Changing the loops of an antibody Fv against SUMO

The starting design was an antibody Fv, modelled against a largely acidic, loop-rich face of the small ubiquitin-related modifier (SUMO). Nothing was measured in a lab: every structure and outcome was a computer prediction.

Starting design: VH: DVQLQESGPSLVKPSQTLSLTCSVTGDSVTNITLSWIRKFPGNRLEYMGYVSGTGRTRYNPSLKSRISITRDTSKNQYYLDLNSVTTEDTATYYCANRNLDYWGQGTLVTVSA VL: DIVLTQSPATLSVTPGNSVSLSCRASQSISYRLHWYQQKSHESPRLLIKAANQRVSGIPSRFSGSGSGTDFTLSINSVETEDFGMYFCQQDYEGPWTFGGGTKLEIK

Target: VSICLFQEGVKTENDHINLKVAGQDGSVVQFKIKRHTPLSKLMKAYCERQGLSIRQIRFRFDGQPINETDTPAQLEMEDEDTIDVFQQQTGAPGSFLC

The two are predicted to dock like this:
């Protein structure tokens, strides 16, 4: 089941993508997000769904931390790309915290 | 600090492959995402593409299948190959990080018979 | 591709005066517009990211404004070290593109 991060009242099928968020425990949560929406929205929704605090996890794409203002379009993400979640990183500058 | 330096030949003949190296040095600088940018005569800049810390590549469609960006993590070096060059490929070539806030000094490559 | 149009192509100014450089995008790019300076024989240097966020170490006389399609780089009280080329760049959508540049020169 995908979590949709935008209102679906308008059919704009060519401006969104499906992204997977993979936990270290092998869990996968899927999100639909518009290509120009900041990934911070996805990261916040993930933390809310999983009941996680901002001090517990970090998000990475292509081995790099995701910044608050990064968007799928800016990172040139493709449909079904995976964001990785890691536990217990100490506060690196620029990392998104839930 | 991160330091980037381009190297390679300054003269390449048409139809050959232009090959450049970007050497990355400095504190904690392994596995960066590395971009290539070029500046043509007349001051037009073109973003060419990148290779990420995990080896993922993205290329400007204007370069089609002529471009290859690779890396050697054991040497912390990144490579640009541009095939089948013409005089239109004469430019100053820069390497930079993903966000383009650290740039190398640039190297002028002239494509001439 | 998103086209960035910079104007004017050349801007002559007496040191001490203030100037504004324009960059217009062919479509809305939200705030994803960045400004670079390139002096003769140097590499580009990032000045302003995300339309209005001055990079650490950049003098406060540089500021950026705008969103959507119209963006401005302002330089208050131009100093002699400021002469050179200025480029805007978008990363809203690939391929990333640069403007054609504005040359800032002494009057």

HC and LC mark the binder's heavy and light chains, each numbered sequentially; unprefixed residues are the target's. HC Ser52, HC Thr54 and HC Arg56 surrounded Asp62, and HC Arg58 paired with Glu78. LC Arg32 and LC Asp91 lay against Gln74, while LC Glu93 reached Arg35 and His36. Each design was compared with its parent, the best so far.

1. HC p.Gly53Ile + HC p.Arg56Pro + HC p.Arg58Lys + HC p.Arg98Ile, against the parent: predicted far worse. No reliable pose emerged. HC Arg56 had formed salt bridges with Asp62 and Asp81, which proline cannot make, though any of these changes could have contributed.

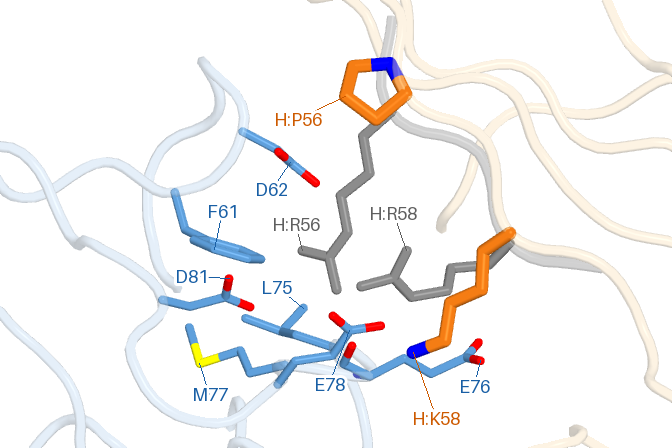
HC p.Arg56Pro + HC p.Arg58Lys on the parent's pose, with old side chains gray, new ones orange and target residues, including Asp62 and Glu78, blue. Dashes in these pictures mark polar contacts in a single prediction; a bond that most other predictions lack is treated as absent in the text.

2. LC p.Arg32Leu + LC p.Glu93Asp made a far looser predicted binder, with no dependable placement. Leucine cannot reproduce the arginine's hydrogen bond to the Thr69 backbone, and the shorter aspartate may have fallen short of His36.

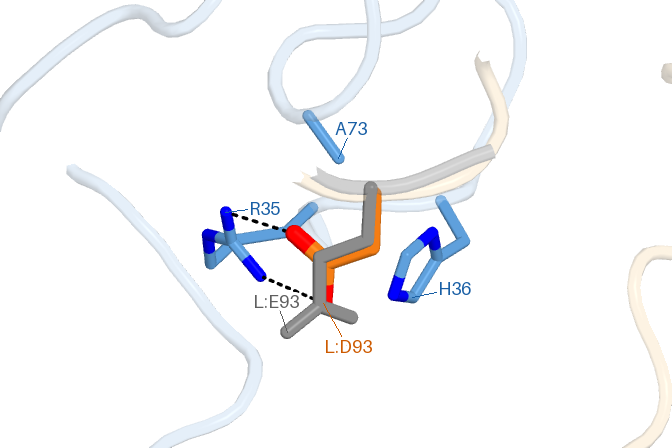
LC p.Glu93Asp beside Arg35 and His36.

3. For HC p.Gly53Pro + LC p.Gly94His, predicted affinity rose, and this design became the parent. Both glycines had only grazed the target. Now proline rested against Gly63 and Gln64, and histidine hydrogen-bonded to Glu76 and the Gln74 backbone. Other binder residues gained hydrogen bonds to Gln64 and Gln74, suggesting a closer fit, although HC Arg58 lost its packing against Glu78.

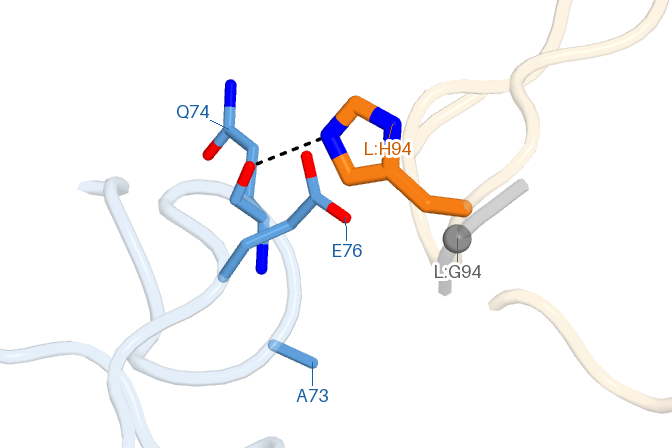
LC p.Gly94His beside Gln74 and Glu76.

4. Upon HC p.Tyr50Trp + HC p.Ser52Gly + HC p.Arg98Lys + LC p.Tyr92Asn, the complex was predicted to form far less readily. Its geometry was uncertain. Gone were the hydroxyls that had bonded to Glu76 and Asp62, and the ring that had met His36.

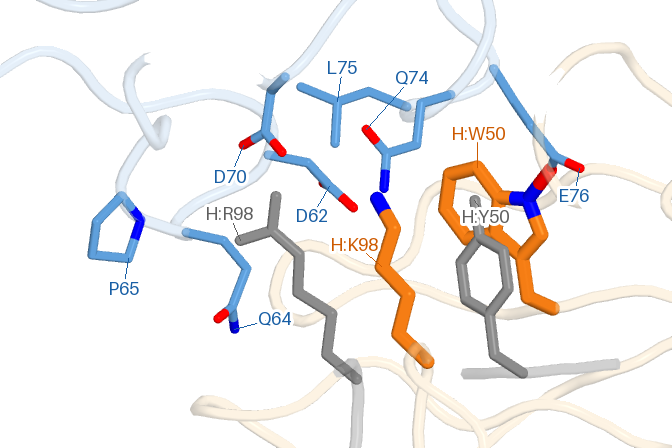
HC p.Arg98Lys + HC p.Tyr50Trp near Asp70 and Glu76.

5. HC p.Arg98His + LC p.Glu93Lys, against the parent: computed as far worse. The binder found no clear position. Histidine, mostly neutral, would weaken the arginine's salt bridge to Asp70, while lysine would put positive charge beside Arg35.

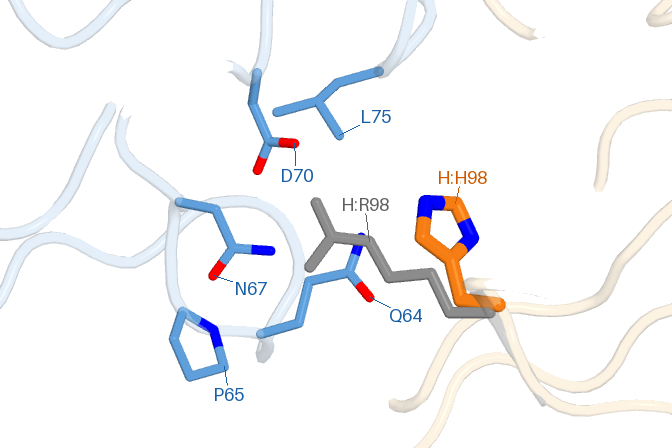
HC p.Arg98His on the parent's pose, near Pro65 and Asp70.

6. HC p.Pro53Gln + HC p.Thr54Gln + HC p.Arg56Thr + LC p.Asp91Gln greatly loosened predicted binding, leaving the pose unresolved. The parent's residues had fitted along Phe61 to Gln64 and bonded to Gln74, so both patches may have been disturbed.

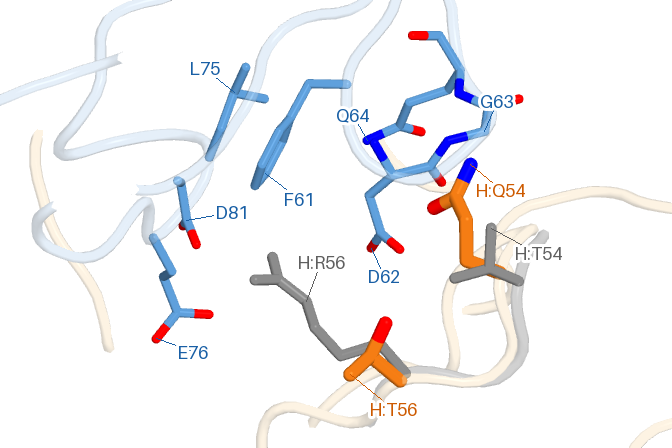
HC p.Arg56Thr + HC p.Thr54Gln on the parent's pose, around Asp62.

7. For HC p.Arg98Tyr + LC p.Glu93Ser, expected affinity fell steeply, and no convincing complex appeared. Neutral side chains cannot form salt bridges with Asp70 and Arg35, suggesting that at least one of those pairings mattered.

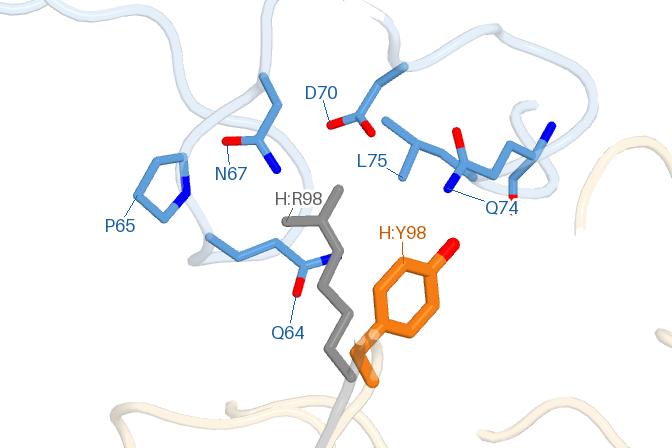
HC p.Arg98Tyr on the parent's pose, near Gln64 and Asp70.

8. Upon HC p.Pro53Val + HC p.Arg56Phe, the modelled complex formed far less readily, with no settled arrangement. Valine lacks the backbone constraint of the proline that had met Gly63 and Gln64, and phenylalanine probably suited acidic Asp62 less well than arginine had.

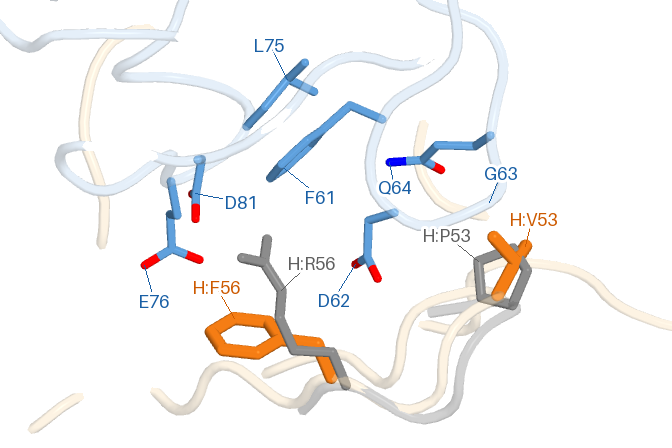
HC p.Arg56Phe + HC p.Pro53Val on the parent's pose, along Phe61 to Gln64.

9. HC p.Arg98Tyr + LC p.Arg32His + LC p.Glu93Gln + LC p.Trp96His, against the parent: predicted far worse. Placement was unreliable. Asp70 and Arg35 again lost their charged partners, a plausible cause, but side chains touching Gln74 changed too.

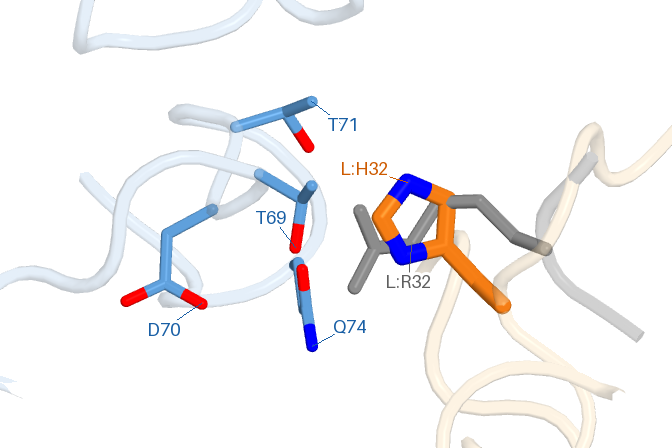
LC p.Arg32His beside Thr69 and Gln74.

10. HC p.Ser52Ala + LC p.Arg32His left predicted binding about as tight as before, and the parent stayed. Alanine traded a hydrogen bond to Asp62 for packing; histidine kept the bond to Gln74 but lost Thr69. New packing of HC Thr33 against Gln64 may have compensated.

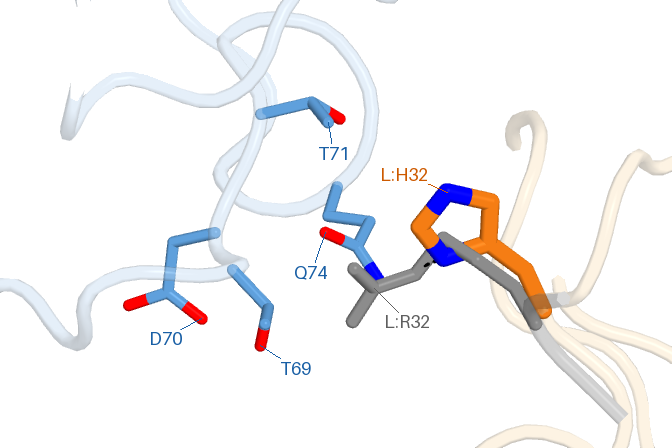
LC p.Arg32His with Thr69, Thr71 and Gln74.

11. For HC p.Tyr50Arg + HC p.Pro53Val, computed affinity dropped sharply, without a trustworthy pose. Tyrosine had hydrogen-bonded to Glu76, which arginine might seem to suit. The valine, shared with design 8, was a suspect but was never tested alone.

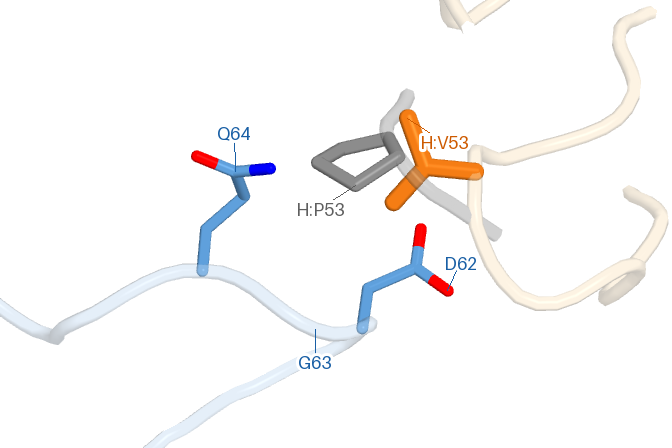
HC p.Pro53Val beside Gly63 and Gln64.

12. Upon HC p.Asn99Pro + LC p.Tyr92His, the complex was expected to form far less readily, and its shape was unclear. Asparagine had merely brushed Asn67, so its contacts explained little. Proline may have distorted that loop, or histidine covered His36 poorly.

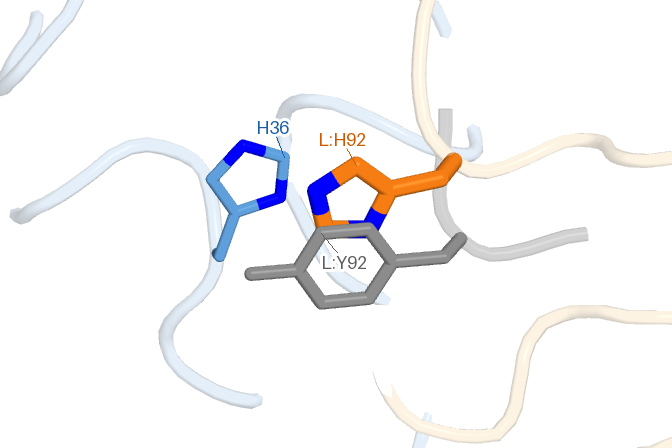
LC p.Tyr92His beside His36.

13. HC p.Thr54His + LC p.Arg32Asn + LC p.Tyr92Gln + LC p.His94Phe, against the parent: modelled as far worse. No firm pose resulted. Hydrogen bonds to Asp62, Thr69, Gln74 and Glu76 were all at stake, and phenylalanine's ring offers no polar group to replace histidine's.

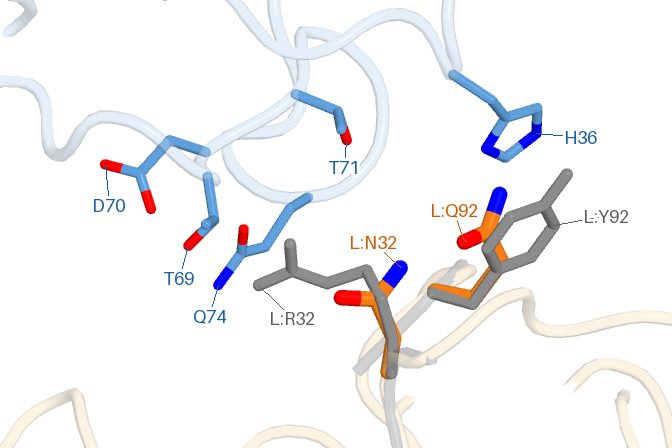
LC p.Arg32Asn + LC p.Tyr92Gln on the parent's pose, near His36, Thr69 and Gln74.

14. HC p.Ser52Asp + HC p.Pro53Asn + LC p.Glu93Leu + LC p.His94Gln gave a much looser predicted binder that could not be placed reliably. Aspartate probably repelled Asp62, where serine had bonded, and leucine offered Arg35 no countercharge.

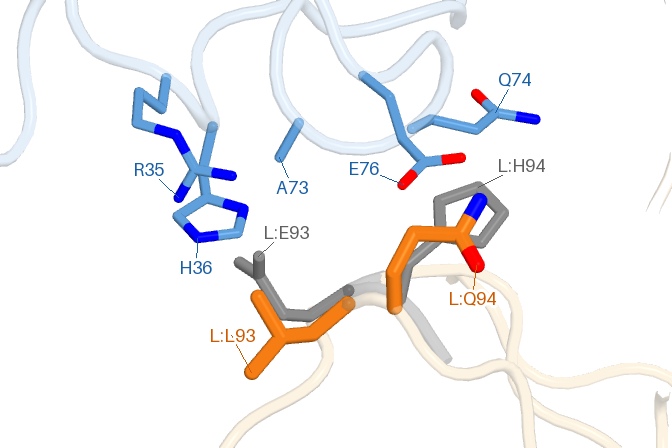
LC p.Glu93Leu + LC p.His94Gln near Arg35, His36 and Glu76.

15. For LC p.Ser30Glu + LC p.Arg32Lys, predicted affinity rose, and both changes were carried forward. Lysine preserved the bonds to Thr69 and Gln74, and its smaller tip perhaps allowed the new backbone hydrogen bond from LC Asp91 to Gln74. Glutamate only skimmed His36, where serine had made no lasting contact.

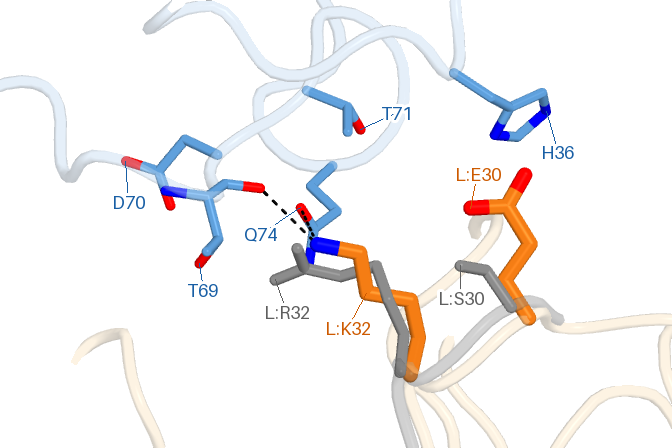
LC p.Arg32Lys + LC p.Ser30Glu near His36, Thr69 and Gln74.

16. Upon HC p.Asn31Asp + HC p.Thr57Ala + LC p.Glu93Asp + LC p.Trp96Tyr, the modelled complex formed more readily, giving a new parent. LC Asp93 kept the Arg35 salt bridge but left His36; the other changed residues made little or no contact. HC Arg98 bonded to the Pro65 backbone, and LC His94 exchanged its Glu76 hydrogen bond for packing against Gln74. This did not clearly explain the gain, but it cast suspicion on the leucine in design 2.

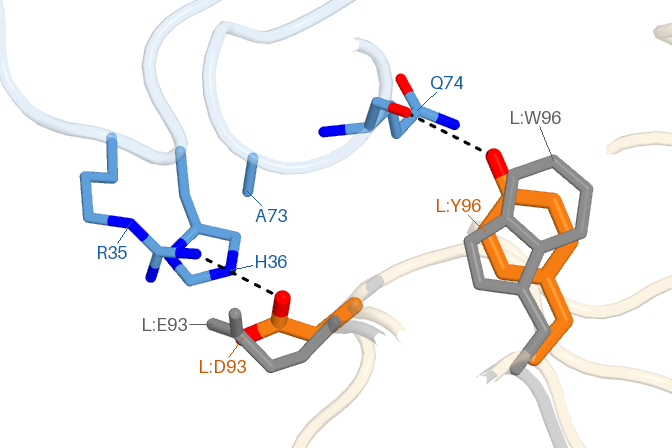
LC p.Glu93Asp + LC p.Trp96Tyr near Arg35, His36 and Gln74.

17. LC p.Lys32Leu + LC p.His94Glu, against the parent: predicted far worse. The pose became indefinite. Leucine could not keep lysine's hydrogen bonds to Thr69 and Gln74, and glutamate was probably repelled by Glu76, where histidine had rested.

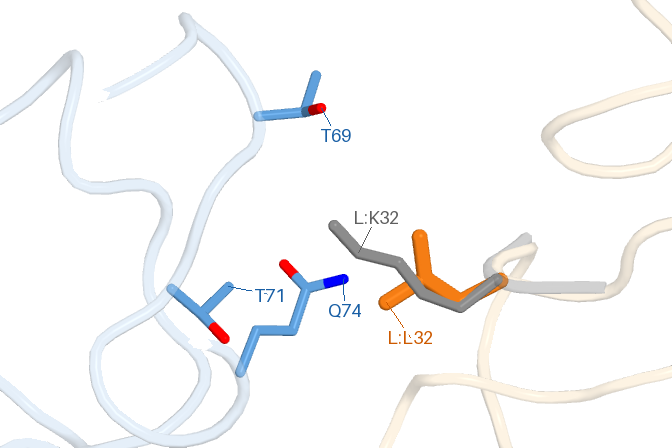
LC p.Lys32Leu on the parent's pose, beside Thr69 and Gln74.

18. LC p.Glu30Ser + LC p.Lys32His made predicted binding far looser. Histidine bonded to Gln74 but missed Thr69, serine left His36, and LC Asp91 lost a hydrogen bond to Gln74. Design 10 had tolerated these same residues, so their cost apparently depended on the parent.

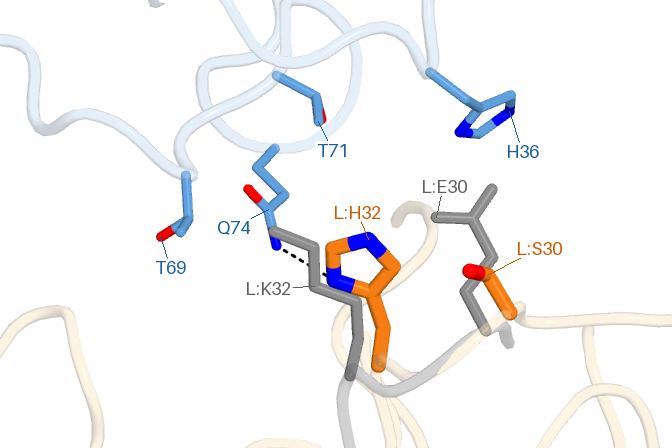
LC p.Lys32His + LC p.Glu30Ser near His36, Thr69 and Gln74.

The best overall was design 16, which also carried the changes of designs 3 and 15. It was predicted to bind far better than the start, with a confidently modelled interface.

Final design: VH: DVQLQESGPSLVKPSQTLSLTCSVTGDSVTDITLSWIRKFPGNRLEYMGYVSPTGRARYNPSLKSRISITRDTSKNQYYLDLNSVTTEDTATYYCANRNLDYWGQGTLVTVSA VL: DIVLTQSPATLSVTPGNSVSLSCRASQSIEYKLHWYQQKSHESPRLLIKAANQRVSGIPSRFSGSGSGTDFTLSINSVETEDFGMYFCQQDYDHPYTFGGGTKLEIK

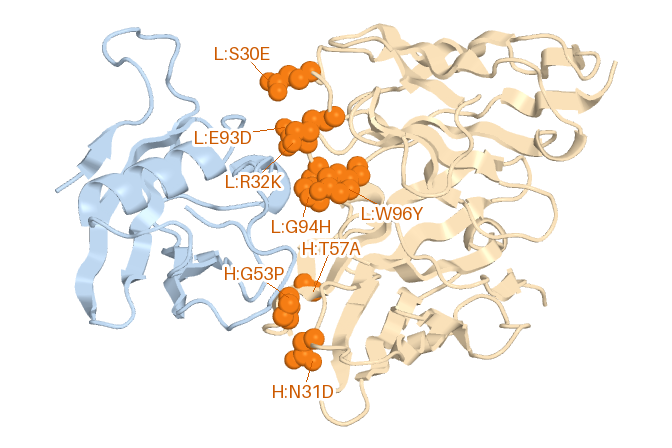
The final complex, target pale blue and binder pale orange, with side chains that differ from the start as orange spheres.

The predictions favored matched charges: arginines at HC 56, 58 and 98 facing Asp62, Glu78 and Asp70, and an acid at LC 93 facing Arg35. Around Gln74 they favored hydrogen bonding from LC Lys32, LC Asp91 and LC His94. The stretch from Asp62 to Gln64 suited compact side chains, namely HC Thr33, HC Ser52, HC Pro53 and HC Thr54, while tyrosines at HC 50 and LC 92 served Glu76 and His36.

They disfavored designs that removed those charges, placed acids beside Asp62 or Glu76, or put leucine at LC 32. Because changes always came in groups, each preference for a single position remained an inference.